Scientist: The binder covers a patch of helices and loops, with both charged and nonpolar side chains, on serine/threonine protein phosphatase 1 from Sphingomonadaceae.

The target sequence is: MAFVLPWRSRKGPPSTTAGERIYAIGDVHGRYDLLRVLLDRIAAHSASLPPAQSQHIIQLGDMVDRGPDSARVVEHLHDLQQRAPDLIVLQGNHEEMMLRAYDAQLQVLRPWLGVGGRETLASFGMPPLGRDADDFDYVMQMRRDVPAAWVEWIRQLPCTAQSGDYFFCHAGIRPGVPLKRQNRQDLLWIREDFLSDTRDHGAVIVHGHSISPEVEMLENRIGIDTGAYDSDILTALYLEGTDRLVIATTSEDAA

The starting minibinder, 82 residues long, is: MEEIYERLETFVGKPLSDESKEFIKKTYEKYNQEDEDERGRFYAKVLIYLRKKGLTKEQIFIFLDSLSNREARIVRKILKEN

Modelled complex:
């Protein structure tokens, strides 16, 4: 009897799509100074390797809020994507809040300003919103001062990306829900229900959103939000085939 | 205490009443603010109170983004149980 039942459940290490090189970047939060340095390091690392069939940089969202230079981060990534279509930028929950404020959903305005939106609007040259000021008038000023082209670019950003065994999103996924059926709210906002779950999700989830002092590399997820706005550590994850490498800034890189 | 009131007023979208400020102050004094878990319990109690005063689930959800992971986890656990 020469019947060999394939052990179909045997699974090798997670791999990107064959020939595909990925650099995933965690939450930037207005740290243009760190983003510039990290992008240079990514370019240097990429140049030290044999050419890939394809290469993507995937920024995992939360470009804006908290840090000082959100306008410069948005401008840079917007302009870079125009020149380099291999850059993918995902939407984060801070971009969602910004969009809702821009759309005059006034119940979101002051909460958003309280979680870092104040710094974003300051980076576009806006004064602080006064306690007794008219919220609608302030949004009308926001719509004058923040370039509409950049807002519409942000609105069109995807929420997910995938390469082989890796699934990329801002926050994470709802365990037990197929990846292709994940809802927007969870992709942008989930925390503990995802972070604490140990299931195989059908892919390794590469995510930001939930800050850890160091990259978390677990069997089912890799968290790369190292709290750059406060820590000076902005993190990229290199993935190619089964290879992984962490590339990060340090406090010496801060301007 | 004024920093706490100002922070919460940002999320509520209006000045806190004297009644609400008194509740928040008494609750603040009940929990050790140097302990992250106790700060989480403080915020949970305050958010439950403010929920009854009209704070929406969406506003709470956004507010949790301003907390440390540890504080937010404690708040979510307590809100889920209540």

Colleague: The structures and the effect of every mutation come from computation, not measurement. Each variant is compared with the working design, the best so far, and replaces it only if predicted to bind better.

Scientist: Binder D65, in helix 4, forms salt bridges with target R66 and R191 and hydrogen bonds with N93 and H94, while its backbone also bonds to R66. How does predicted binding shift, if at all, with D65N?

Colleague: It shifts downward, and the binder has no reliable placement. Asparagine keeps the size but drops the charge, which probably matters between two arginines.

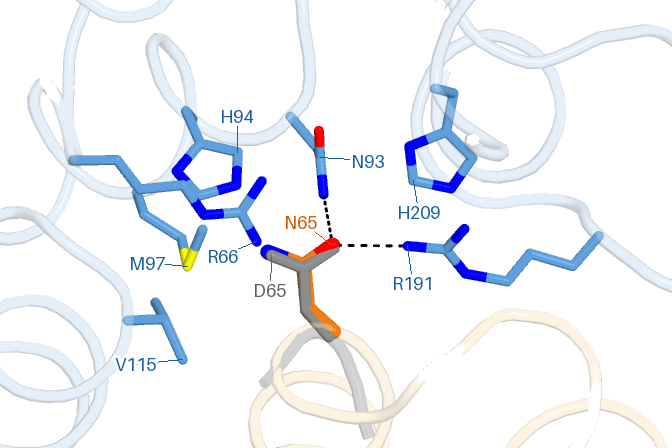
Binder D65N is shown with the old side chain gray, the new one orange and target residues blue, including R66, N93, H94 and R191. Each close-up shows one of several predicted models, with close polar atoms joined by dashes; only those that persist from model to model count as bonds in the text.

Scientist: Binder T56, in a loop, has no lasting target contact. True or false: T56S changes predicted binding.

Colleague: False; it is expected to bind about as well, so T56 stays. Serine makes no steady contact either, which may be why.

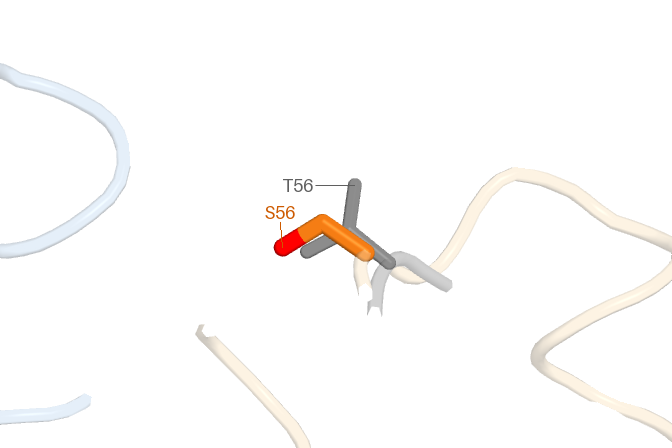
Binder T56S is shown, with no target residue near enough to draw.

Scientist: Binder I62, in helix 4, rests against target M97, P111 and V115. Hypothetically, would I62T make binding worse or better?

Colleague: Worse, in the prediction, and the pose becomes uncertain. Threonine is likely too small and polar for this greasy patch.

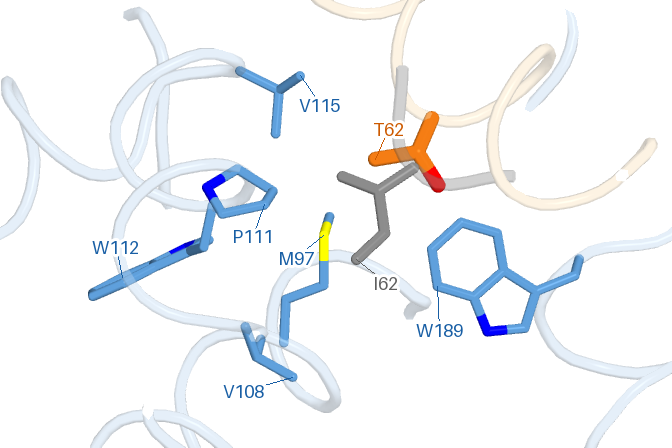
Binder I62T is shown near target M97, P111 and V115.

Scientist: Back at binder D65, between the target arginines, does D65T tend to improve or spoil binding?

Colleague: It tends to spoil predicted binding. No dependable pose emerges; a hydroxyl on a branched side chain seems a poor substitute for the carboxylate.

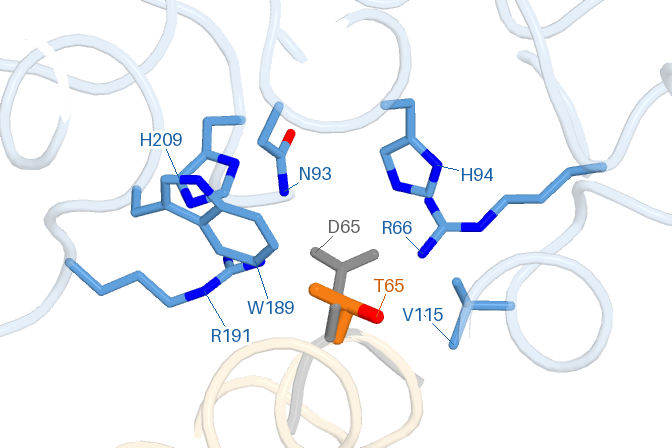
Binder D65T is shown near target R66, N93, H94 and R191.

Scientist: Would D65S, at that same polar cluster, be expected to raise or lower binding?

Colleague: Lower it, most likely, again without a clear pose. Serine is unbranched, so lost charge looks like the common cause.

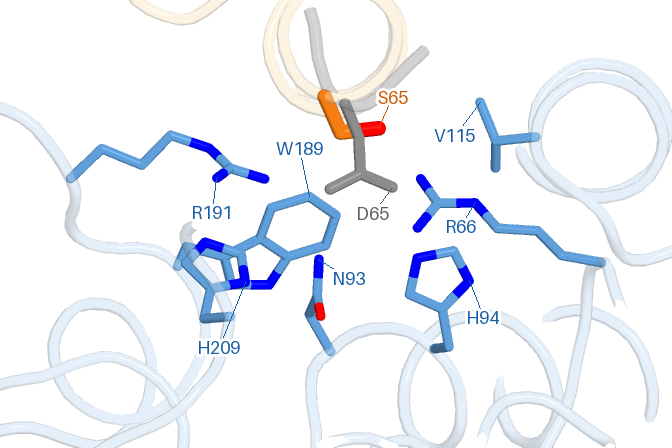
Binder D65S is shown near target R66, N93, H94 and R191.

Scientist: Binder R73, in helix 5, lies against target E192. Does binding shift with R73K?

Colleague: Predicted binding hardly shifts, so R73 stays. Keeping the positive charge may suffice, but the variant's placement is uncertain, so contacts cannot explain the tie.

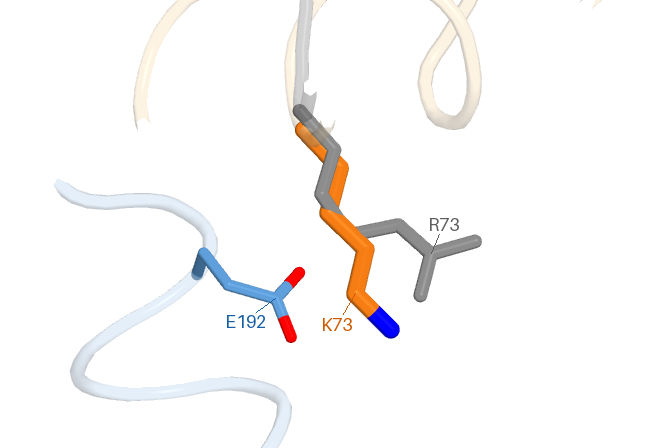
Binder R73K is shown beside target E192.

Scientist: Binder A72, also in helix 5, has no steady partner on the target. True or false: A72E changes predicted binding.

Colleague: True; it is predicted to bind better and becomes the working design. E72 lies against target R191, and binder R76 no longer sits close to that like charge. Added contact and eased repulsion may both help.

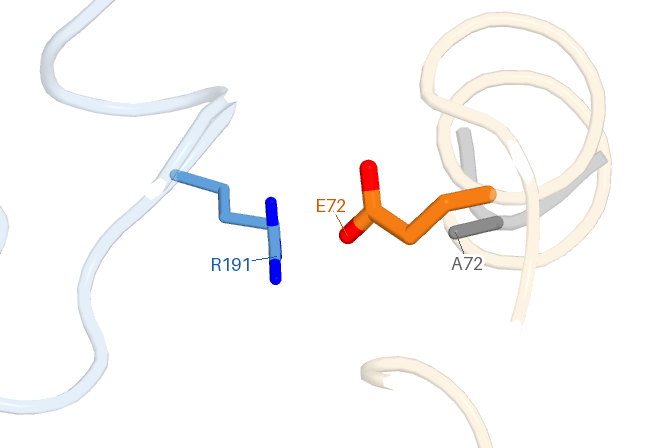
Binder A72E is shown beside target R191.

Scientist: Binder E58, in helix 4, forms a salt bridge with target R100. Would E58L make binding worse or better?

Colleague: Worse, as modelled, with no trustworthy pose. Leucine cannot pair with arginine's charge, which suggests that the bridge helps seat the binder.

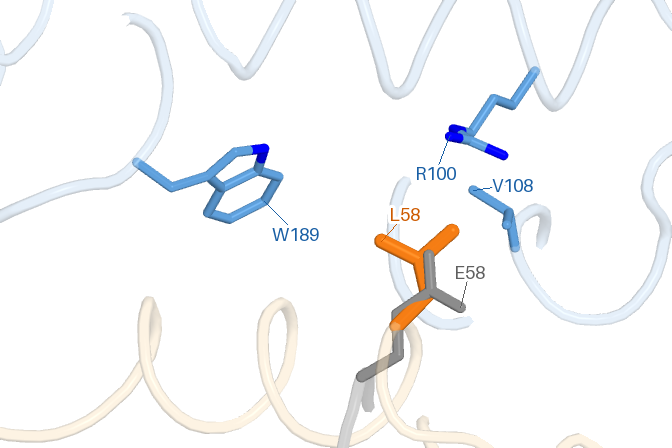
Binder E58L is shown near target R100, V108 and W189.

Scientist: Binder N69, in helix 5, touches target S210 and hydrogen bonds to the backbone of I211. Does N69D tend to improve or spoil binding?

Colleague: It is predicted to spoil it, and the placement becomes unclear. Asparagine can donate a hydrogen bond to a backbone carbonyl and aspartate cannot, a plausible reason.

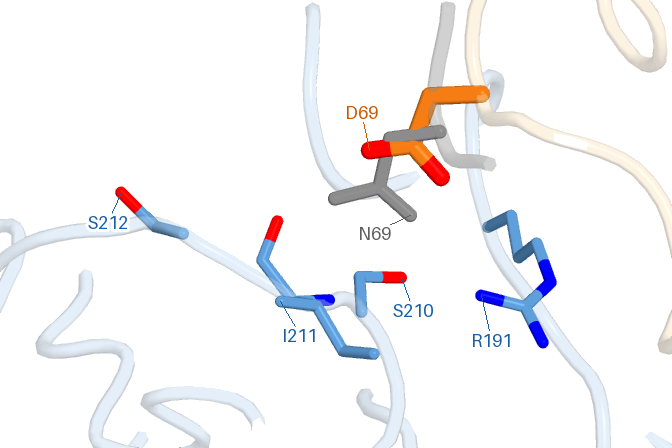
Binder N69D is shown near target R191, S210 and I211.

Scientist: Binder F61, in helix 4, leans on target Q185 and W189. Would F61L be expected to raise or lower binding?

Colleague: Raise it, most likely, so the mutation is kept. L61 retains only the contact with target W189. The smaller side chain may fit more easily, though the contacts alone don't explain the gain.

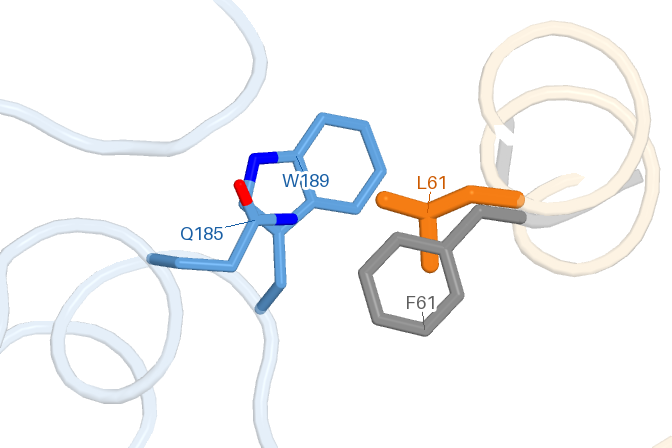
Binder F61L is shown beside target Q185 and W189.

Scientist: Binder D65 still engages target R66, N93, H94 and R191. How does binding shift with D65S in this working design?

Colleague: Downward, in the prediction. S65 only grazes target R66, V115 and W189, without the salt bridges or hydrogen bonds. The gains elsewhere apparently cannot replace that network.

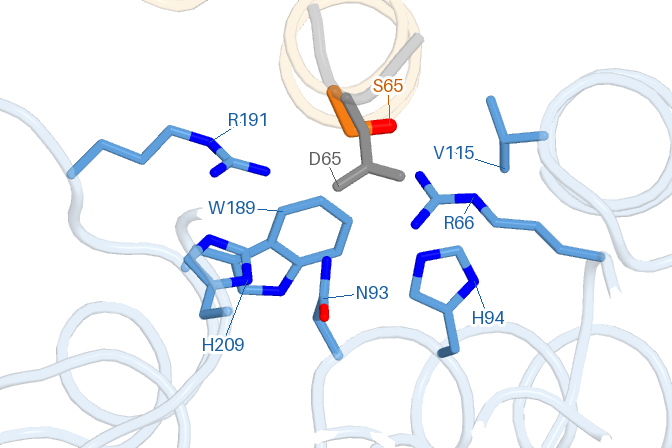
Binder D65S is shown near target R66, V115, W189 and R191.

Scientist: Binder I62 still sits on target M97, P111 and V115. True or false: I62R changes predicted binding.

Colleague: True; it is expected to bind far less well, and no convincing pose appears. A long, charged side chain probably suits this nonpolar patch even less than threonine does.

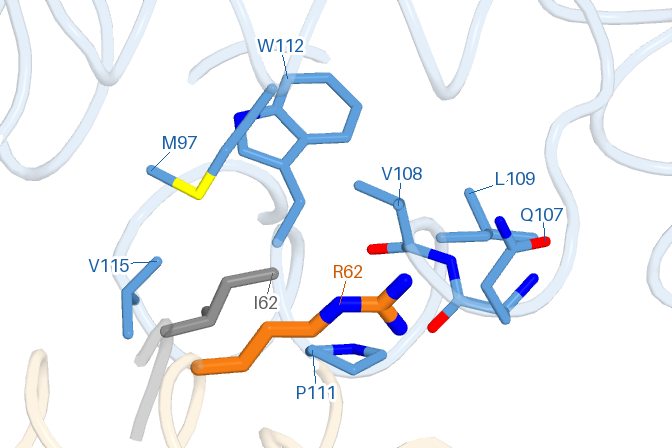
Binder I62R is laid onto the earlier design's pose, near target M97, P111, W112 and V115.

Scientist: Binder S66, in helix 4, just brushes target V115. Would S66L make binding worse or better?

Colleague: Better, as computed, and it joins the working design. L66 settles against target V115, probably extending the hydrophobic contact. Binder N69 also gains a hydrogen bond to target R191.

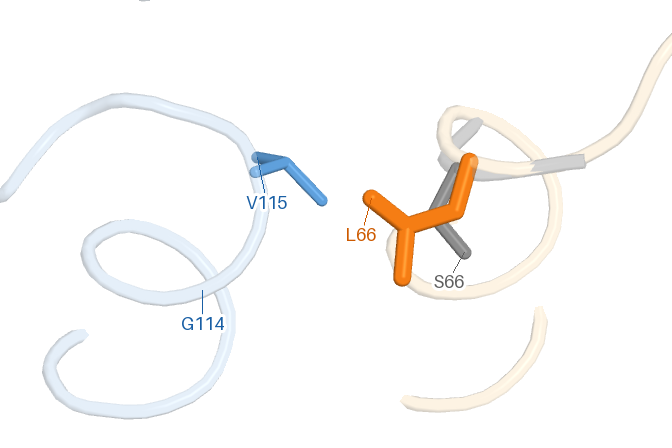
Binder S66L is shown beside target G114 and V115.

Scientist: With binder L66 against target V115, does L66R tend to improve or spoil binding?

Colleague: It spoils predicted binding badly. The arginine still touches target V115 and hydrogen bonds to the backbone of G114, while binder E72 gains a salt bridge with target R191. Those contacts don't explain the loss. Perhaps partly burying a charge beside valine costs more than they return.

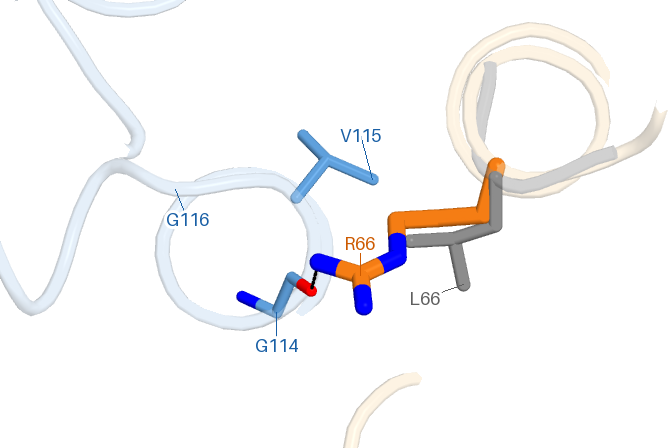
Binder L66R is shown near target G114, V115 and G116.

Scientist: Binder E72 rests on target R191. Would E72Y be expected to raise or lower binding?

Colleague: Raise it greatly, by the prediction, so it is carried forward. Y72 lies against both target R191 and E192. The backbones of binder L64 and L67 gain hydrogen bonds to R191, while binder D65 loses its salt bridge to it. The ring likely offers a broader surface than alanine or glutamate and may help position that arginine.

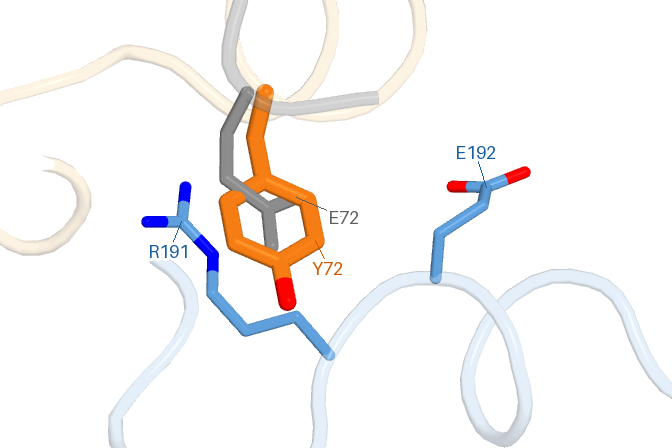
Binder E72Y is shown beside target R191 and E192.

Scientist: Binder L64, in helix 4, makes one of those backbone bonds to target R191. How does binding shift, if at all, with L64E?

Colleague: Predicted binding stays about level, so L64 remains. E64 keeps the same bond, presumably because it doesn't involve the side chain.

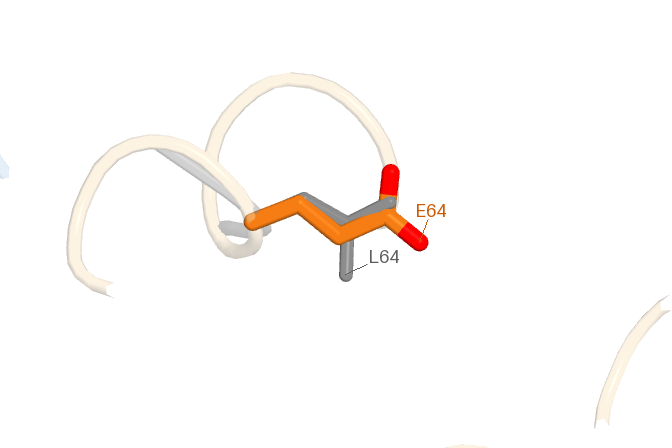
Binder L64E is shown, with no target residue near enough to draw.

Scientist: Which design comes out best overall?

Colleague: The one carrying F61L, S66L and A72Y, which is predicted to bind far better than the start.

Its sequence is: MEEIYERLETFVGKPLSDESKEFIKKTYEKYNQEDEDERGRFYAKVLIYLRKKGLTKEQILIFLDLLSNREYRIVRKILKEN

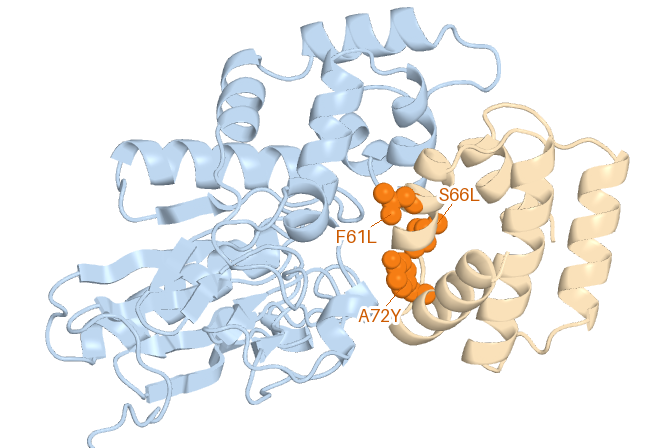
The final complex is shown with the target pale blue, the binder pale orange and side chains that differ from the start as orange spheres.

Scientist: What does this target want from a binder?

Colleague: The predictions favor acidic anchors alongside nonpolar packing on helix 4. Binder D65 meets target R66, N93 and H94, and binder E58 pairs with target R100. Aliphatic side chains do best nearby: binder I62 on target M97, P111 and V115, binder L66 on target V115, and binder L61 on target W189.

On helix 5, they favor an amide at binder N69 for the backbone of target I211, and a broad ring at binder Y72 against target R191 and E192. Binder positions 56, 64 and, less certainly, 73 tolerate the one substitution tried at each. The changes to avoid, by these predictions, are removing the charge of binder E58 or D65, making N69 acidic, making I62 polar, and putting arginine at binder position 62 or 66.